# Substitutions in a minibinder against a Vibrio ChrR cupin-like domain protein

The target is a ChrR cupin-like domain protein from Vibrio.

Target sequence: MRDVIFKQNLLNDVNQISWSPMNTDGRLGVNICEIFNDISFGEHGSRLAILNYEPGALVPKHLHTGYEMIFMLDGELFDDYGTYSKGDLVAYQPNSEHSLSTRSGCTFLVLWEKPAISIQGDA

Starting binder: HRELTPEEREEAEAQRMRTKHLLILFLNTAIALVARIEGDPELTRKAREAAAQALEEFKKYRR

The two are predicted to dock like this:
């Protein structure tokens, strides 16, 4: 099994994005196209992907255990710190937290240096 | 005033290098996507090459 996979075809064929649902950890309306997943670090591996949020999508509060970078490709994204739209670059420090949502949907490139940890409370 | 051991400094440097190359990979992937959408094949090619190089550098610092 390969330790690291770089999906070169996505960069060469933008019209063939293949979405998979990513509705784990309380996520609603989230789809992912994975470009790179460093399984050599197991559950602590880095990940590069394109995400698509459907209109009304919601991602509950989570903790960043490493850096997270977001580059907006389309639409609008809201979090605890602001609103982001096409062309915006956003970076989150380790040990920061946020929740995410969109009204009309969005698409963005995301890098997780390390996995995020869901912070789902009862209530 | 505790100083890092040589081993701790080496691991801290390795982590810094992994983070550096992941960020370079991310930025060039973003450039490639935008350049592809805007129909700039020369910038697309350059950004893809830089992203691939950053990935190879990242692999040198895996554990």
């Amino acid at each position: 099994m390969r330790d690291v996979i770089f999906k070169q075809n996505l960069l060469n064929d933008v019209n063939q994005i293949s979405w998979s649902p990513m509705n784990t950890d309380g996520r609603l309306g989230v789809n992912i196209c994975e470009i790179f997943n460093d399984i050599s670090f197991g559950e602590h591996g880095s990940r590069l992907a394109i995400l698509n949020y459907e209109p009304g999508a919601l991602v509950p509060k989570h903790l960043h255990t490493g850096y997270e970078m977001i580059f907006m490709l389309d639409g609008e994204l809201f979090d605890d710190y602001g609103t982001y739209s096409k062309g915006d670059l956003v970076a989150y420090q380790p040990n920061s937290e946020h929740s995410l949502s969109t009204r009309s949907g969005c698409t963005f490139l995301v890098l997780w240096e390390k996995p995020a940890i869901s912070i789902q409370g009862d209530a | 005033h505790r100083e890092l051991t040589p081993e701790e400094r080496e691991e801290a440097e390795a982590q810094r290098m992994r983070t550096k190359h992941l960020l370079i990979l991310f930025l060039n992937t973003a450039i490639a996507l935008v350049a592809r959408i805007e129909g700039d094949p020369e910038l697309t090619r350059k950004a893809r090459e830089a992203a691939a190089q950053a990935l190879e550098e990242f692999k040198k610092y895996r554990r």

All structures and changes in binding described here are computed predictions, not measurements.

## Trial 1: F58Y

Binder Phe58, in helix 2, rests against target Phe36 and Asp38. Predicted affinity after F58Y stands far above that of the starting design. Tyr58 keeps both contacts and adds a hydrogen bond to Asp38, which binder Arg62 now touches too. The likely benefit is a hydroxyl that pairs with the carboxylate at no cost in aromatic packing. This variant becomes the incumbent.

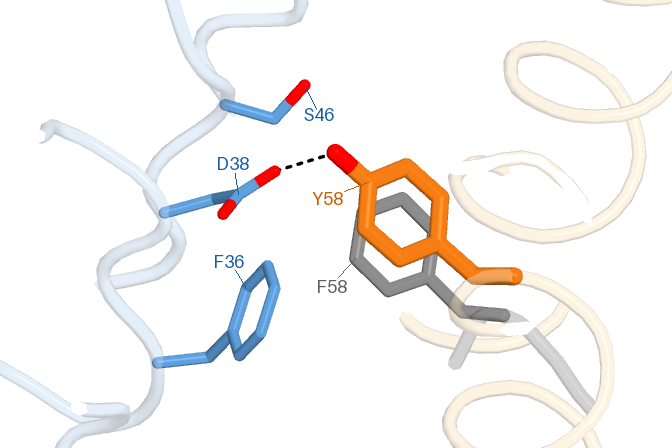
F58Y beside target Phe36, Asp38 and Ser46, with the old side chain gray, the new one orange and target residues blue. Dashes in these pictures mark polar contacts in a single prediction; the text counts only contacts that most of the models share.

## Trial 2: L33N

Binder Leu33, in helix 1, touches target Ile50, Leu73 and Leu109. L33N is predicted to render the binder much less potent at binding than the incumbent. The variant cannot be placed reliably, probably because these hydrocarbon side chains offer an amide no hydrogen-bond partner.

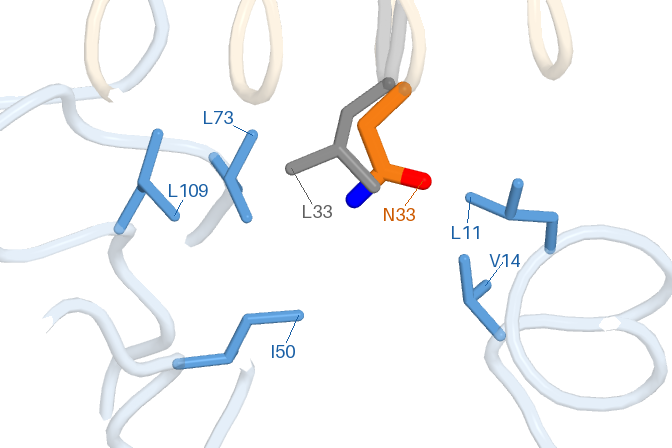
L33N laid onto the earlier pose, near target Ile50, Leu73 and Leu109.

## Trial 3: L33G

Glycine replaces the same binder leucine beside target Ile50, Leu73 and Leu109. Here L33G sharply lowers predicted binding, and the docking is uncertain. Removing the side chain presumably leaves the patch uncovered, and glycine may also loosen the helix.

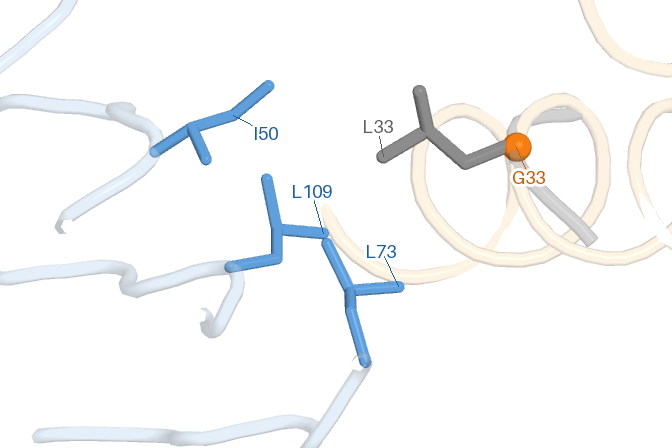
L33G overlaid on the earlier pose, with target Ile50, Leu73 and Leu109.

## Trial 4: L25A

Binder Leu25, in helix 1, contacts target Leu48. When binding is computed, L25A hurts it badly. Ala25 only grazes Leu48, and binder Thr29 loses its contact with that residue, although binder Leu33 picks up target Leu10. Alanine seems too short to maintain the packing around Leu48.

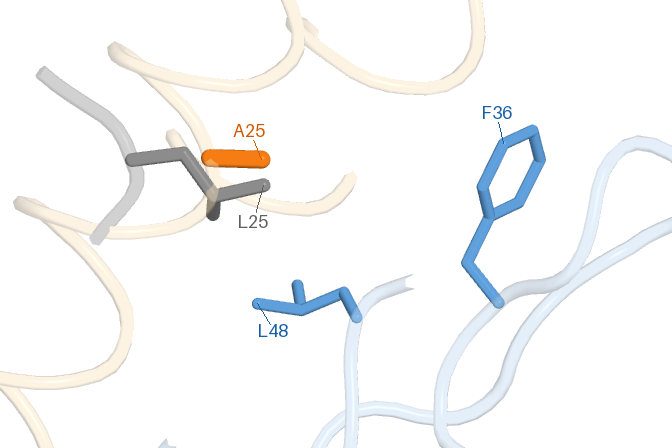
L25A beside target Phe36 and Leu48.

## Trial 5: L22K

Binder Leu22, in helix 1, lies against target Ser46 and Leu111. Modelled affinity after L22K stands far below the incumbent's. No dependable complex emerges, but a plausible cause is the cost of stripping water from a charged group next to Leu111.

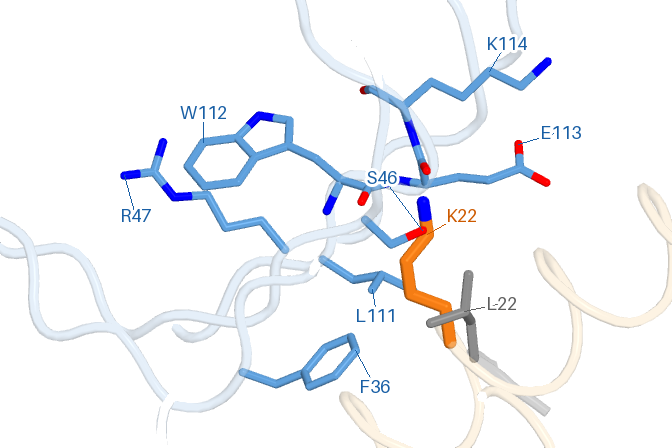
L22K laid onto the earlier pose, near target Ser46, Leu111 and Glu113.

## Trial 6: F26R

Binder Phe26, in helix 1, nestles among target Met69, Ile70, Phe71, Leu89, Leu109, Val110 and Leu111. F26R is expected to make the binder far less potent at binding. Its placement is unreliable, likely because this nonpolar pocket has nothing to compensate a buried guanidinium.

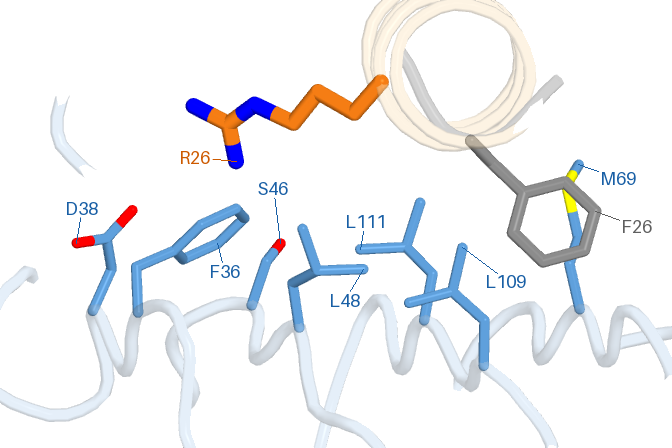
F26R with target Asp38, Leu48, Met69, Leu109 and Leu111.

## Trial 7: F26Y

This substitution adds a hydroxyl to binder Phe26, in the pocket that includes target Met69, Phe71 and Leu109. Here F26Y greatly lowers predicted binding and leaves the pose unresolved. Compare trial 1: the same hydroxyl finds a carboxylate at binder position 58, whereas here it probably lacks both room and a partner.

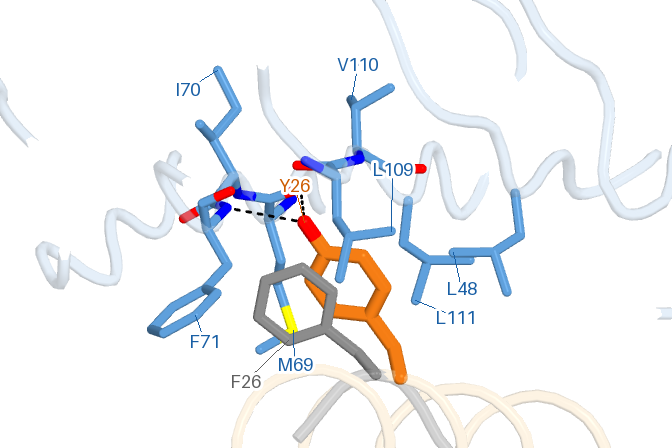
F26Y among target Met69, Phe71, Leu109 and Leu111.

## Trial 8: A30W

Binder Ala30, in helix 1, touches target Phe71. Binding is modelled for A30W, which hurts it severely. There is no trustworthy structure to inspect, but the indole may be too bulky to let the helix lie against the target.

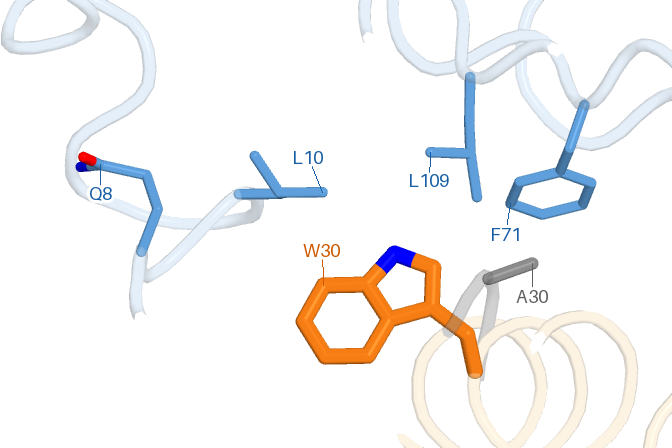
A30W with target Gln8, Leu10, Phe71 and Leu109.

## Trial 9: L22N

Asparagine replaces binder Leu22, the neighbour of target Ser46 and Leu111. Predicted affinity after L22N falls far below the incumbent's, with no convincing arrangement of the chains. Asparagine is neutral and close to leucine in size, so the loss of nonpolar surface is the likely problem.

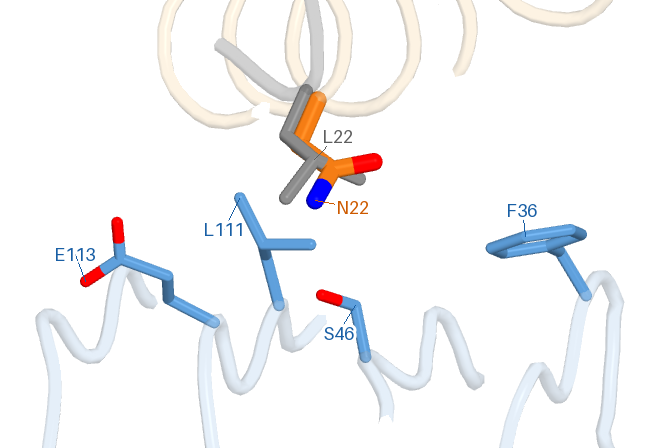
L22N overlaid on the earlier pose, beside target Phe36, Ser46 and Leu111.

## Trial 10: T29K

Binder Thr29, in helix 1, sits against target Leu48 and Leu109. By prediction, T29K renders the binder much less potent at binding. Its contacts cannot be assigned with confidence. A long, charged side chain probably fits poorly where compact threonine meets the leucines.

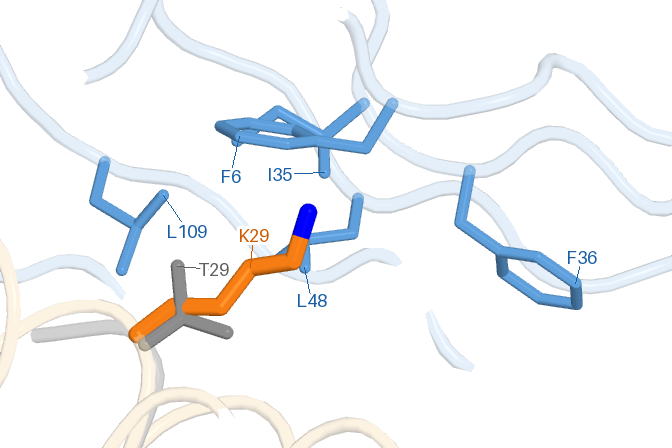
T29K laid onto the earlier pose, near target Phe36, Leu48 and Leu109.

## Trial 11: A30L

Leucine takes the place of binder Ala30, opposite target Phe71. Here A30L lowers computed binding steeply, and the binder has no well-defined placement. Leucine is nonpolar and helix-friendly, which points to size as the difficulty.

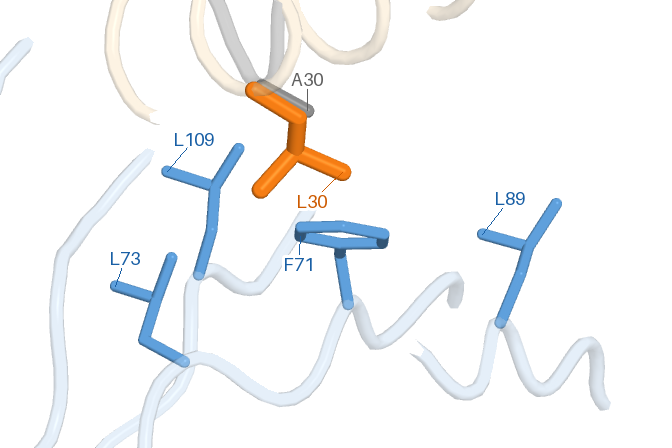
A30L overlaid on the earlier pose, with target Phe71, Leu73, Leu89 and Leu109.

## Trial 12: A30I

The methyl of binder Ala30, touching target Phe71, gives way to a beta-branched side chain. When binding is computed, A30I hurts it greatly. Ile30 reaches target Phe71 and Leu109, and binder Leu33 gains target Leu10. However, binder Phe26 loses Phe71, and binder Arg62 loses its salt bridge to target Asp3. The added bulk seems to make its own contacts at the expense of existing ones.

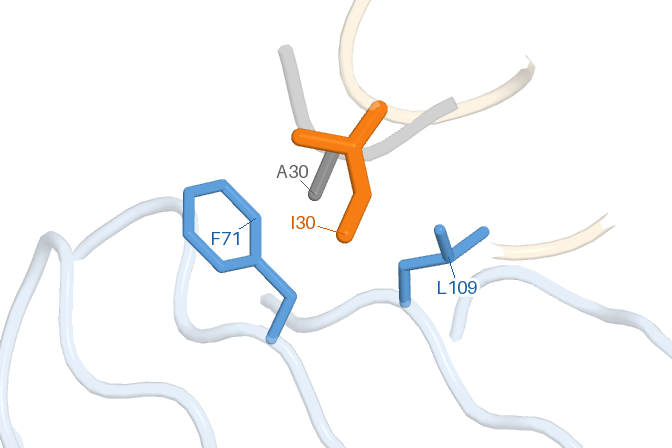
A30I beside target Phe71 and Leu109.

## Trial 13: L55Q

Binder Leu55, in helix 2, contacts target Phe36. Expected affinity after L55Q stands about level with that of the incumbent, which is retained. Gln55 touches target Phe6 instead, and binder Lys59 loses a salt bridge to target Asp3. This site may be open enough for the amide to stay solvated.

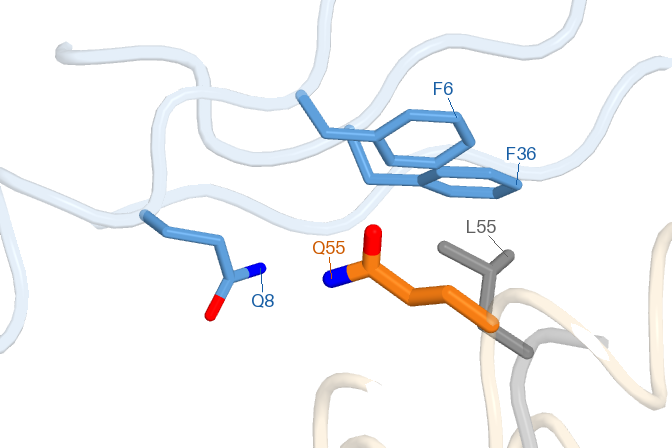
L55Q with target Phe6, Gln8 and Phe36.

## Trial 14: A30R

Arginine replaces binder Ala30 at its contact with target Phe71. A30R is predicted to leave the binder far less potent at binding than the incumbent. The complex is poorly defined. Crowding is again the likely cause, perhaps compounded by charge.

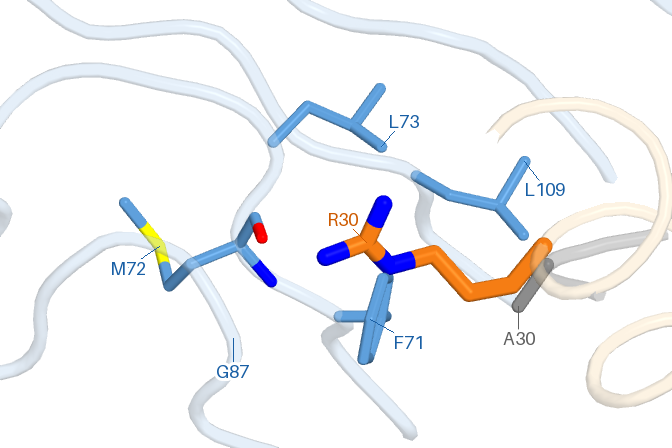
A30R laid onto the earlier pose, near target Phe71, Leu73 and Leu109.

## Trial 15: L22Y

Binder Leu22, against target Ser46 and Leu111, becomes aromatic. Here L22Y strongly lowers modelled binding, and no reliable docking results. Taken with lysine and asparagine, this suggests a site that needs both nonpolar character and moderate size.

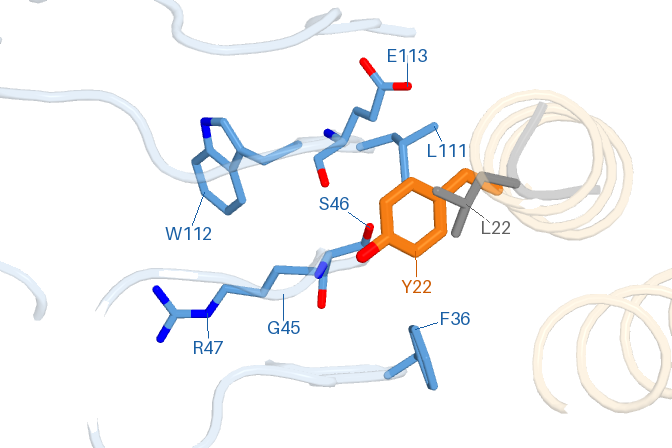
L22Y overlaid on the earlier pose, beside target Phe36, Ser46, Leu111 and Glu113.

## Trial 16: F26D

Aspartate replaces binder Phe26 amid target Met69, Phe71, Leu109 and their neighbours. Binding is predicted for F26D, which hurts it heavily. The bound geometry is uncertain, but aspartate would presumably underfill the pocket while burying a charge.

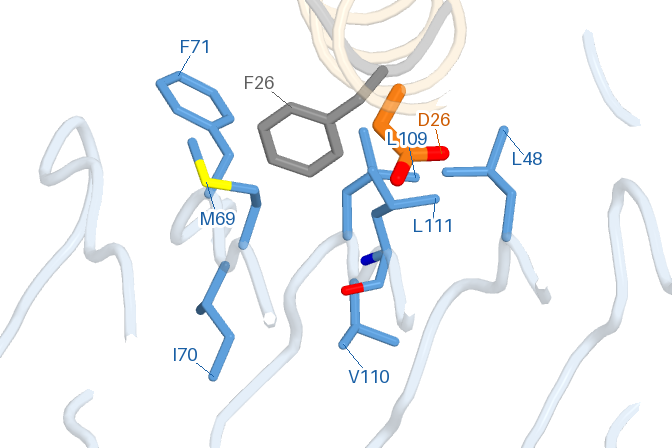
F26D laid onto the earlier pose, among target Met69, Phe71, Leu109 and Leu111.

## Trial 17: L33I

Binder Leu33, touching target Ile50, Leu73 and Leu109, is swapped for its isomer. Predicted affinity after L33I stands above that of the incumbent. Ile33 retains only Leu73 of those partners, while binder Arg62 gains a hydrogen bond to target Ser40. Unlike asparagine and glycine, isoleucine preserves nonpolar bulk, but the contacts do not clearly explain its advantage over leucine. L33I is carried forward with F58Y.

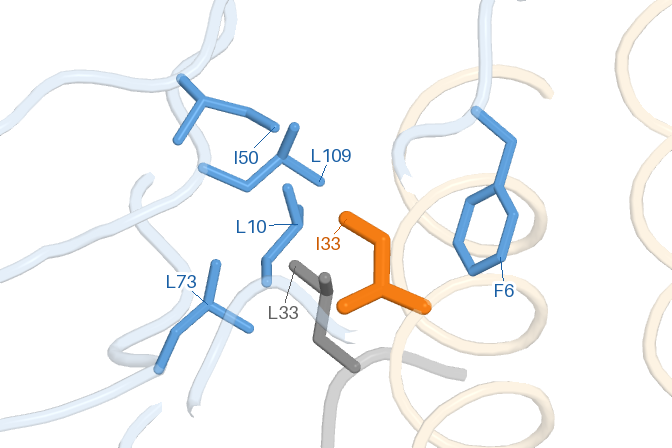
L33I with target Ile50, Leu73 and Leu109.

## Trial 18: L55V

In the new incumbent, binder Leu55 still touches target Phe36. L55V is expected to render the binder more potent at binding. Val55 meets both Phe6 and Phe36 of the target.

Elsewhere, binder Arg48 gains a backbone hydrogen bond to target Gln8, and binder Lys59 and Arg63 reach target Val4 and Phe41, respectively. Binder Arg62 gives up its salt bridge to target Asp38, its hydrogen bond to Ser40 and its contact with Phe41. The shorter side chain may let helix 2 settle more favorably. The substitution is kept.

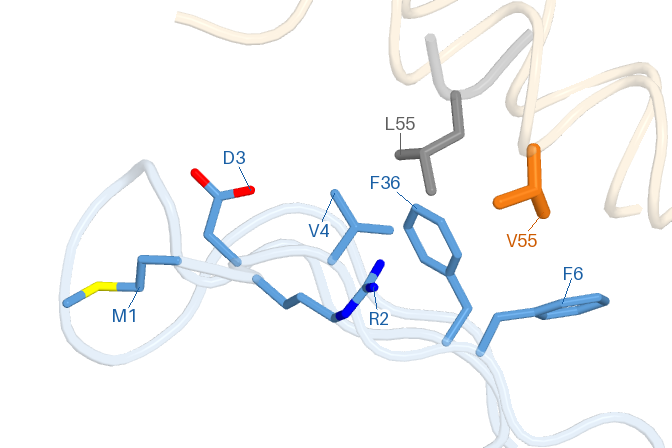
L55V beside target Val4, Phe6 and Phe36.

## The design with F58Y, L33I and L55V

The best variant overall carries these three substitutions. Its predicted binding is far better than the starting design's, and its interface is modelled with confidence.

Final binder: HRELTPEEREEAEAQRMRTKHLLILFLNTAIAIVARIEGDPELTRKAREAAAQAVEEYKKYRR

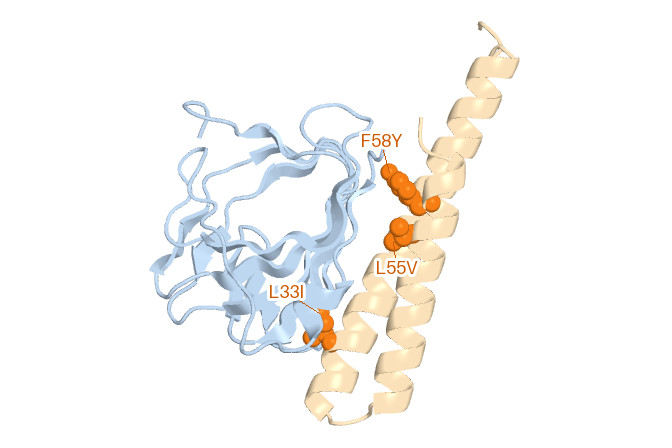
The whole final complex, with the target pale blue, the binder pale orange and the side chains changed by F58Y, L33I and L55V as orange spheres.

## What this target wants from a binder

The predictions favor a closely fitted, mostly nonpolar face of helix 1 against the target's strands. Binder Phe26 fills the pocket around target Met69, Phe71, Leu109 and Leu111. Around it, the binder does best with leucines at 22 and 25, compact threonine at 29, small alanine at 30 and an aliphatic residue at 33, preferably isoleucine.

On helix 2, they favor tyrosine at 58, which touches target Phe36 and hydrogen-bonds to target Asp38, and valine at 55, against target Phe6 and Phe36, though glutamine is tolerated there. Polar links surround this core in the final model, including binder Thr19 to target Glu113 and binder Arg62 to target Asp3, but no trial tests them directly.

On the binder, the predictions argue against charge at 22, 26, 29 or 30, amides at 22 or 33, and tyrosine at 22 or 26. They also disfavor cutting back the side chain at 25 or 33, and every tested enlargement of Ala30.